# Side-chain variants of a minibinder modelled against FlbT

The binder covered a mostly helical surface of FlbT, a flagellar biosynthesis repressor from Alphaproteobacteria. Phenylalanines and valines formed a hydrophobic patch on this surface, bordered by histidines, amides and charged side chains. The binder was a helical miniprotein of 93 residues.

Target sequence: MSLKFRIPAGEKIIVNGAVLTNTSSKAMHFSLENDASIMRERDILLPEHVKTPFENVYLYVQLMYIEPDNHDAHHKSFQDAAQIAFLSTHDNKERNLVFEVVGLIGEKNYYSALKLLQKYFKSIESKAEESAD

Starting binder sequence: MSKELEKLARKLDKLEKFAEGIENQDIRVNMNAQILIAKLIIAAIDDPEVAQFILKVAKRAMKRFKKEFKGDKKVDKFLKKHGKVVKRLQKEA

In silico complex, binder last:
């Protein structure tokens, strides 16, 4: 199954560790015909920007996905991060999220784990914006 | 934590050492995921709703693991021991 994606003007994506930049003035549309690791630049979490236990989980899932040569070190860090995230909360939805991510990583399904965590971050970001408004 | 839960936690530590000796990365990653899930059952033992959900996830994960690596002697050995741990956790939950 092909994956379709859109790259706005000036934005970057990472495909199999290579960084591609849309240098044109218009959005570009692509279809990925084969399996590859792919992340938009805007979805990359830098280590210095980690603020929460769940972001720390995201970081190490991301690293296992985009840095497979260091997988075992990242996997060990992921296990620690997952335990800390689980212990950091009493919210059943957040605890279930940790279990779903752990299960996906056990099957090396990094993409689905990243998407699940992104959906969670968007949900809590939306609640914070509503409260501030 | 009860004495029974402490014994189960020690059994999970032994299973962790067993997994460290597994050369196949796919098998090792899966074993460690199953062990982590079981550790989280222990951490949630006082919350029956969460513990029962985790138990369901743990059972599903063991079935998938056995199916994916059918016939692998080390996977079968792991699942025999780990399955006993999960069964005991179900009684404690």
């Amino acid at each position: 199954m092909s994956l379709k994606f859109r790259i706005p003007a000036g934005e970057k994506i990472i495909v199999n560790g290579a960084v591609l930049t849309n240098t044109s003035s218009k959005a570009m549309h692509f279809s990925l015909e084969n399996d590859a690791s792919i992340m938009r630049e805007r979805d990359i979490l830098l280590p210095e920007h980690v603020k929460t236990p769940f972001e720390n989980v995201y970081l190490y899932v991301q690293l296992m996905y985009i840095e497979p040569d260091n997988h075992d070190a990242h996997h060990k860090s992921f296990q620690d991060a997952a335990q800390i995230a689980f212990l950091s909360t009493h919210d059943n939805k957040e605890r279930n999220l940790v279990f779903e991510v752990v299960g996906l990583i056990g099957e090396k399904n990094y993409y689905s784990a990243l998407k699940l965590l992104q959906k969670y971050f968007k949900s809590i970001e939306s609640k914070a914006e509503e409260s501030a408004d | 934590m009860s004495k029974e839960l402490e014994k189960l936690a020690r059994k999970l530590d032994k299973l962790e050492k067993f997994a460290e000796g597994i050369e196949n990365q796919d098998i090792r990653v899966n074993m460690n995921a199953q062990i982590l899930i079981a550790k989280l059952i222990i951490a949630a033992i006082d919350d029956p709703e969460v513990a029962q959900f985790i138990l369901k996830v743990a059972k599903r994960a063991m079935k998938r693991f056995k199916k994916e690596f059918k016939g692998d002697k080390k996977v079968d050995k792991f699942l025999k021991k780990h399955g006993k741990v999960v069964k005991r956790l179900q009684k404690e939950a």

In the starting model, binder helix 2 ran from a polar edge at target H71, D72, H75 and K108 across the patch formed by target F86, F99 and V102. Binder helix 3 lay against target N96, F99 and E107. All structures and binding effects were computed rather than measured, and may be in error. Each mutant was compared with the parent sequence, meaning the best design up to that point, and every mutation was in the binder.

1. It seemed that N32→Q left predicted affinity for FlbT much higher. In helix 2, N32 had rested against target H75. Glutamine kept that contact and added a hydrogen bond to H75 and a backbone hydrogen bond with target Q79, while binder V50 gained contact with target N92. The extra methylene probably brought the amide within bonding distance of the histidine. Q32 was carried forward.

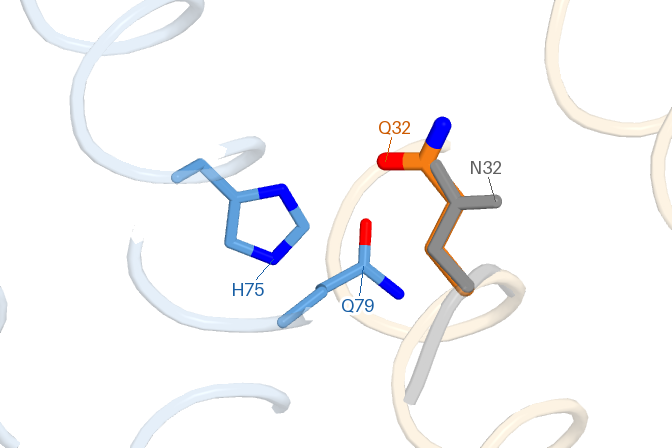
N32→Q beside target H75 and Q79, with the old side chain in gray, the new one in orange and target residues in blue. Here and below, any dashes link polar atoms that lie close in one sampled model; the text follows the consensus of the predictions, so the two can differ.

2. V29→E was predicted to weaken binding severely. The helix 2 valine had lain against target H75 and G106. Glutamate contacted target H71 and H75, hydrogen bonding to the former, and formed a salt bridge with target K108, but it also sat near the negative charge of target D72. Binder Q25 lost its hydrogen bond to K108, and binder N30 lost contact with G106. Repulsion and the disturbance of these neighbours probably outweighed the new bonds, and V29 was kept.

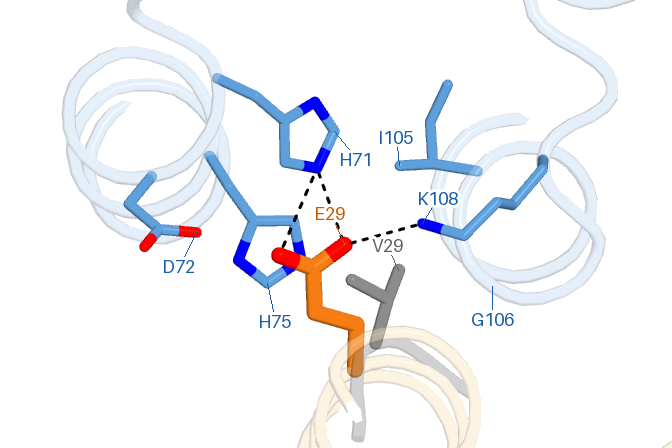
V29→E among target H71, D72, H75, G106 and K108.

3. When E68→K was introduced into the parent sequence, modelled binding improved. This helix 3 glutamate had made no consistent contact with FlbT, whereas lysine formed a salt bridge with target E107. Offering a positive charge to that acidic residue apparently outweighed the loss of a hydrogen bond from binder E49 to target N92 and of contact between binder V50 and target R95. K68 joined Q32 in the parent sequence.

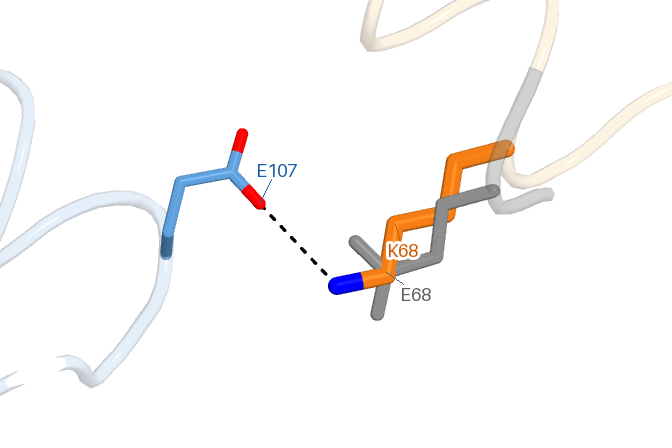
E68→K shown with target E107.

4. L36→G appeared to leave predicted affinity far lower. From the middle of helix 2, leucine had fitted against target Q79, Q83 and V102. The mutant could not be placed reliably on the target, so its contacts could not be interpreted. Glycine has no side chain to fill that space and tends to loosen helices, and either property could have contributed. L36 was retained.

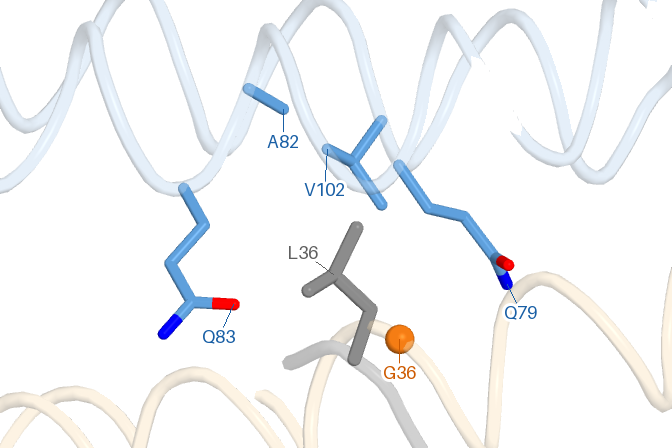
L36→G with target Q79, A82, Q83 and V102.

5. Q25→K was expected, on the model, to weaken binding. Near the start of helix 2, glutamine had hydrogen bonded to target H71 and K108. Lysine still touched H71 but made neither bond, and a new contact between binder L40 and target Q83 did not compensate. An amide can both donate and accept hydrogen bonds, which probably suited this site better than a positive group that only donates. Q25 stayed.

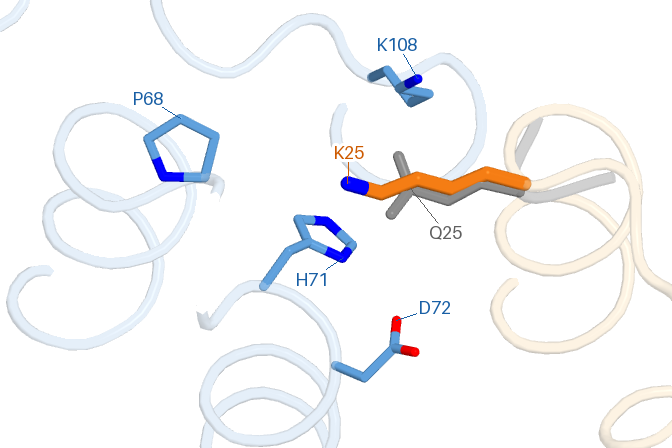
Q25→K near target P68, H71, D72 and K108.

6. When V57→I was made in the parent sequence, computed binding was essentially unchanged. Both side chains reached from helix 3 to the ring of target F99. Isoleucine has the same branched, nonpolar character as valine, and its additional carbon found no new partner on the target. The mutation was not adopted.

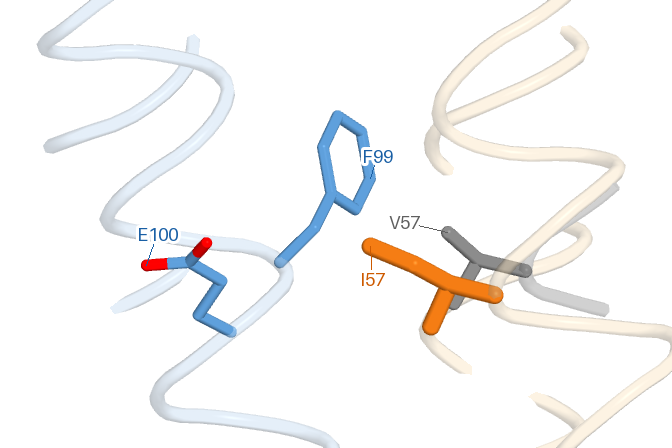
V57→I alongside target F99 and E100.

7. It seemed that L36→A left predicted affinity lower. Where leucine had spanned target Q79, Q83 and V102, alanine only grazed V102. Alanine favors helices, so the loss pointed to a need for the bulk of leucine itself. The penalty was smaller than with glycine, perhaps because helix 2 remained better formed. The parent sequence kept L36.

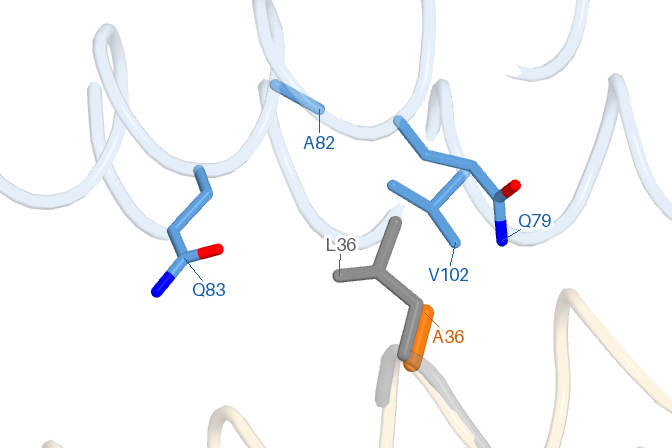
L36→A shown with target Q79, A82, Q83 and V102.

8. R28→P was predicted to weaken binding greatly. Arginine had formed a salt bridge from helix 2 to target D72, and proline had no lasting contact with FlbT. Binder Q25 also lost its packing against target H71 and its hydrogen bond to target K108, although binder D26 and L40 gained contacts with target K108 and Q83, respectively. Besides removing a charge pair, proline may have distorted this end of the helix. R28 was retained.

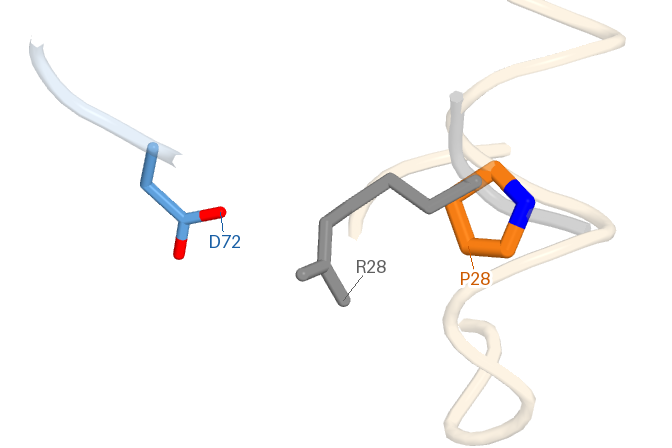
R28→P shown with target D72.

9. When L36→P was introduced, modelled binding was much weaker. As with glycine, no dependable bound arrangement emerged to compare with the fit of leucine against target Q79, Q83 and V102. Proline lacks both the reach of leucine and the backbone NH needed in mid-helix, so it probably compromised packing and helix shape together. L36 again stayed.

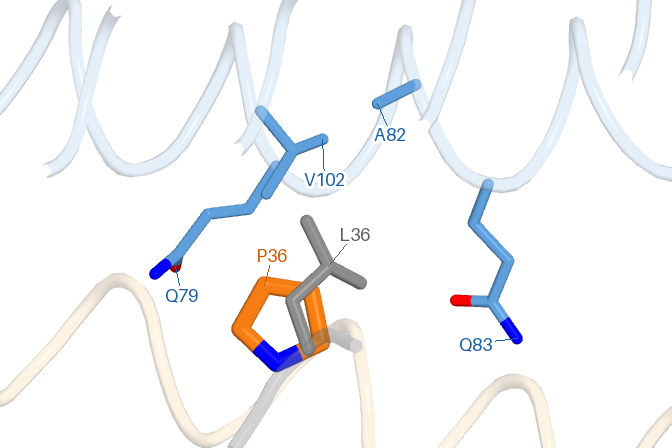
L36→P among target Q79, A82, Q83 and V102.

10. L40→F appeared to leave predicted affinity about where it was. In the parent sequence, this helix 2 leucine lay against target F86. Phenylalanine kept that contact and also reached target A82, Q83, V98, F99 and V102. The hydrophobic patch seemed able to accommodate a nonpolar ring, but the contacts did not explain why wider coverage brought no benefit. The mutant was set aside.

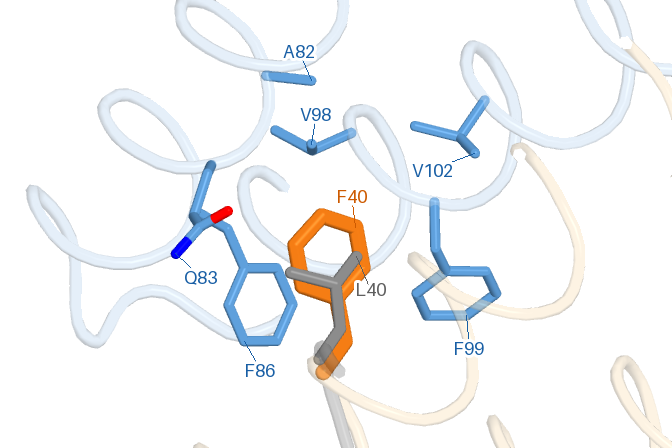
L40→F with target A82, Q83, F86, V98, F99 and V102.

11. L40→H was computed to weaken binding sharply. Histidine preserved the contact that leucine had made with target F86 and added one with target F99, so lost contacts did not account for the result. More likely, its polar ring nitrogens were shielded from water among the phenylalanines without gaining a hydrogen bond to the target. L40 was kept.

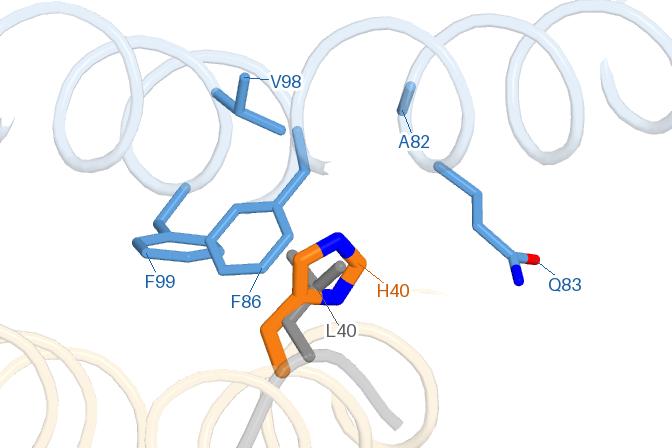
L40→H beside target A82, Q83, F86, V98 and F99.

12. When L40→K was placed in the parent sequence, predicted binding fell steeply. Leucine had rested on target F86, but the position of the mutant on FlbT was too uncertain for contacts to be assigned. A plausible cause was the cost of burying a charged amine against the hydrophobic patch. The mutation was dropped.

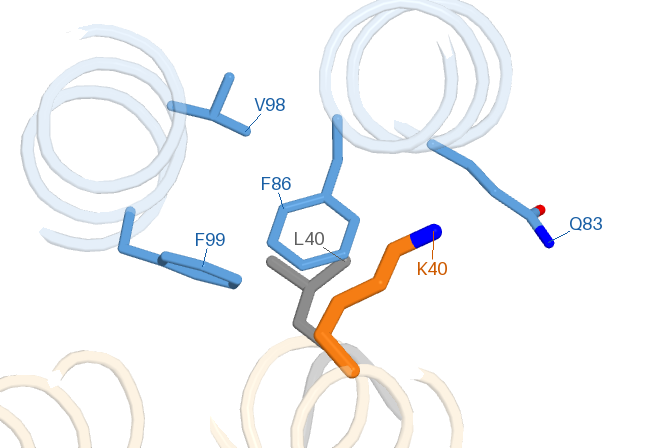
L40→K with target Q83, F86, V98 and F99.

13. It seemed that L40→Y left modelled affinity far lower. Compared with leucine on target F86, tyrosine also touched target Q83, V98 and F99 and hydrogen bonded to the Q83 backbone. Since phenylalanine had been tolerated, the hydroxyl was the likely problem. Its hydrogen bond may not have repaid the cost of burial, or its extra length may have forced the ring into a poorer position. L40 remained.

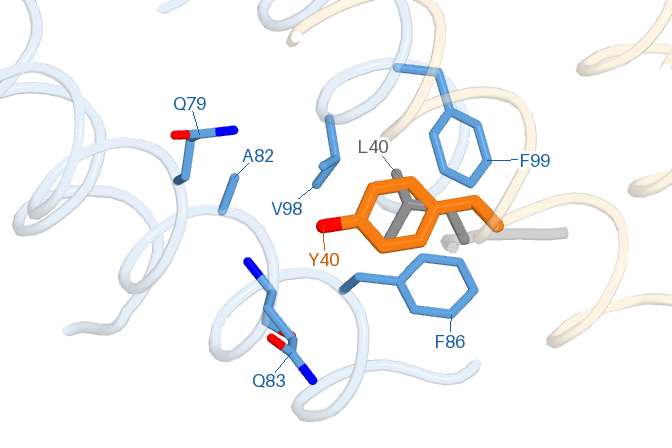
L40→Y among target Q79, A82, Q83, F86, V98 and F99.

14. I54→G was predicted to improve binding. Isoleucine had projected from helix 3 onto target F86 and F99, whereas glycine scarcely reached F99. On binder helix 2, however, I37 and I41 gained contact with target F99, and L40 with target Q83. Removing the branched side chain may have let helix 2 settle more closely on the patch, enough to offset the usual cost of glycine in a helix. G54 was carried forward with Q32 and K68.

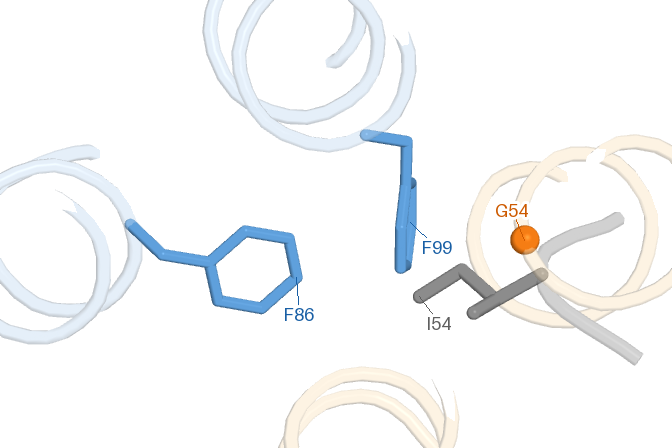
I54→G alongside target F86 and F99.

15. When D26→T was introduced into this parent sequence, computed binding stayed much the same. The helix 2 aspartate had formed a salt bridge with target K108, and threonine simply rested against that lysine. A charge pair at the edge of an interface competes with water, which may explain why a neutral contact served about as well. D26 was left in place.

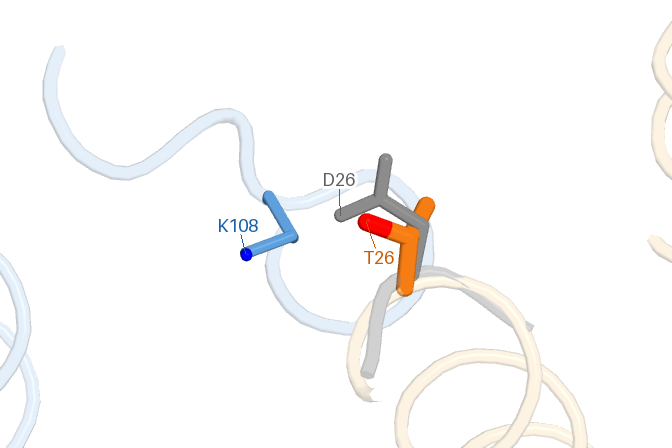
D26→T shown with target K108.

16. R64→K appeared to leave predicted affinity where it was. In helix 3, arginine had both lain against target E107 and formed a salt bridge with it. Lysine kept only the salt bridge, suggesting that the additional packing by arginine contributed little and that either positive side chain suited the site. The parent sequence kept R64.

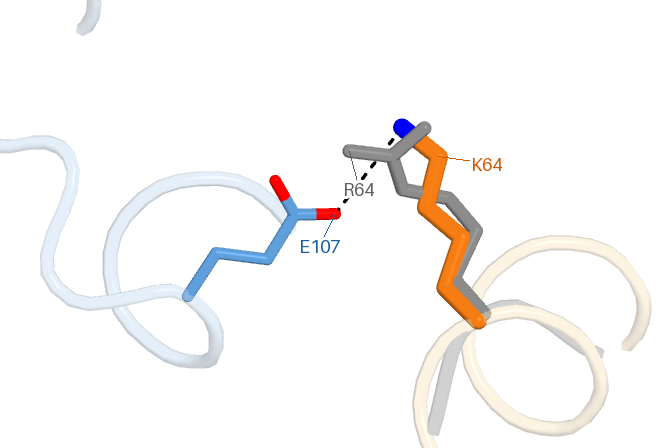
R64→K beside target E107.

17. L40→V was expected, on the model, to leave binding essentially as it was. Leucine now contacted target Q83, F86 and F99, and valine retained the two phenylalanines. Binder A43 gained contact with target F86, while binder A33 and V50 lost theirs with target V102 and F99, respectively. Taken with the other mutants at position 40, this suggested that nonpolar character mattered more than exact size. L40 was retained.

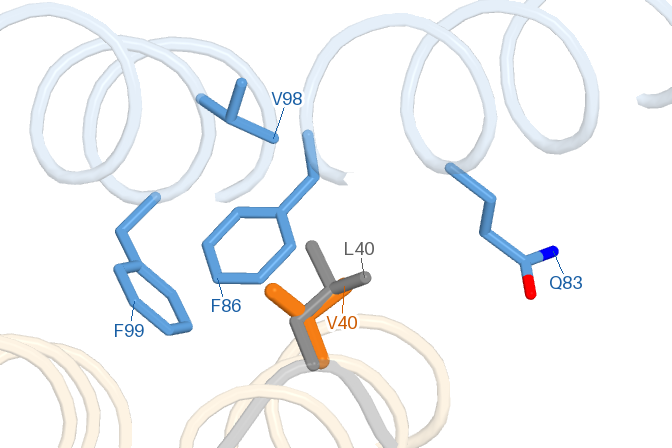
L40→V with target Q83, F86, V98 and F99.

The best design in the series carried N32→Q/E68→K/I54→G and was predicted to bind far better than the starting design.

Final binder sequence: MSKELEKLARKLDKLEKFAEGIENQDIRVNMQAQILIAKLIIAAIDDPEVAQFGLKVAKRAMKRFKKKFKGDKKVDKFLKKHGKVVKRLQKEA

Its interface was modelled with confidence. Helix 2 ran from the polar edge across the hydrophobic patch, while binder V50, F53 and V57 in helix 3 gathered around target F99. At the margins, binder D47 and R64 formed salt bridges with target R95 and E107, respectively, and binder E49 hydrogen bonded to target N92. The bridge from binder K68 to target E107 was absent from the final contacts, which left the explanation for that gain tentative.

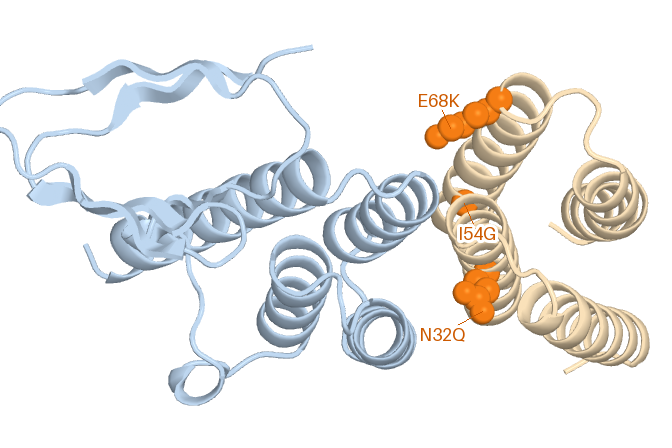
The whole final complex, with FlbT in pale blue, the binder in pale orange and side chains that differ from the start as orange spheres.

Overall, the predictions favored a binder whose helix 2 supplied leucine-sized bulk at position 36 and a nonpolar side chain at position 40, where leucine, valine and phenylalanine performed alike. At the polar edge they favored glutamines at binder positions 25 and 32 for hydrogen bonding, arginine at 28 opposite target D72, and valine over glutamate at 29. In helix 3 they favored positive charge near target E107 and glycine over isoleucine at 54, apparently leaving room around target F99. Binder positions 26, 57 and 64 tolerated the substitutions tried. The changes to avoid, on these predictions, were polar or charged groups at 40, a shortened side chain at 36, lysine at 25, negative charge beside target D72, and proline within helix 2.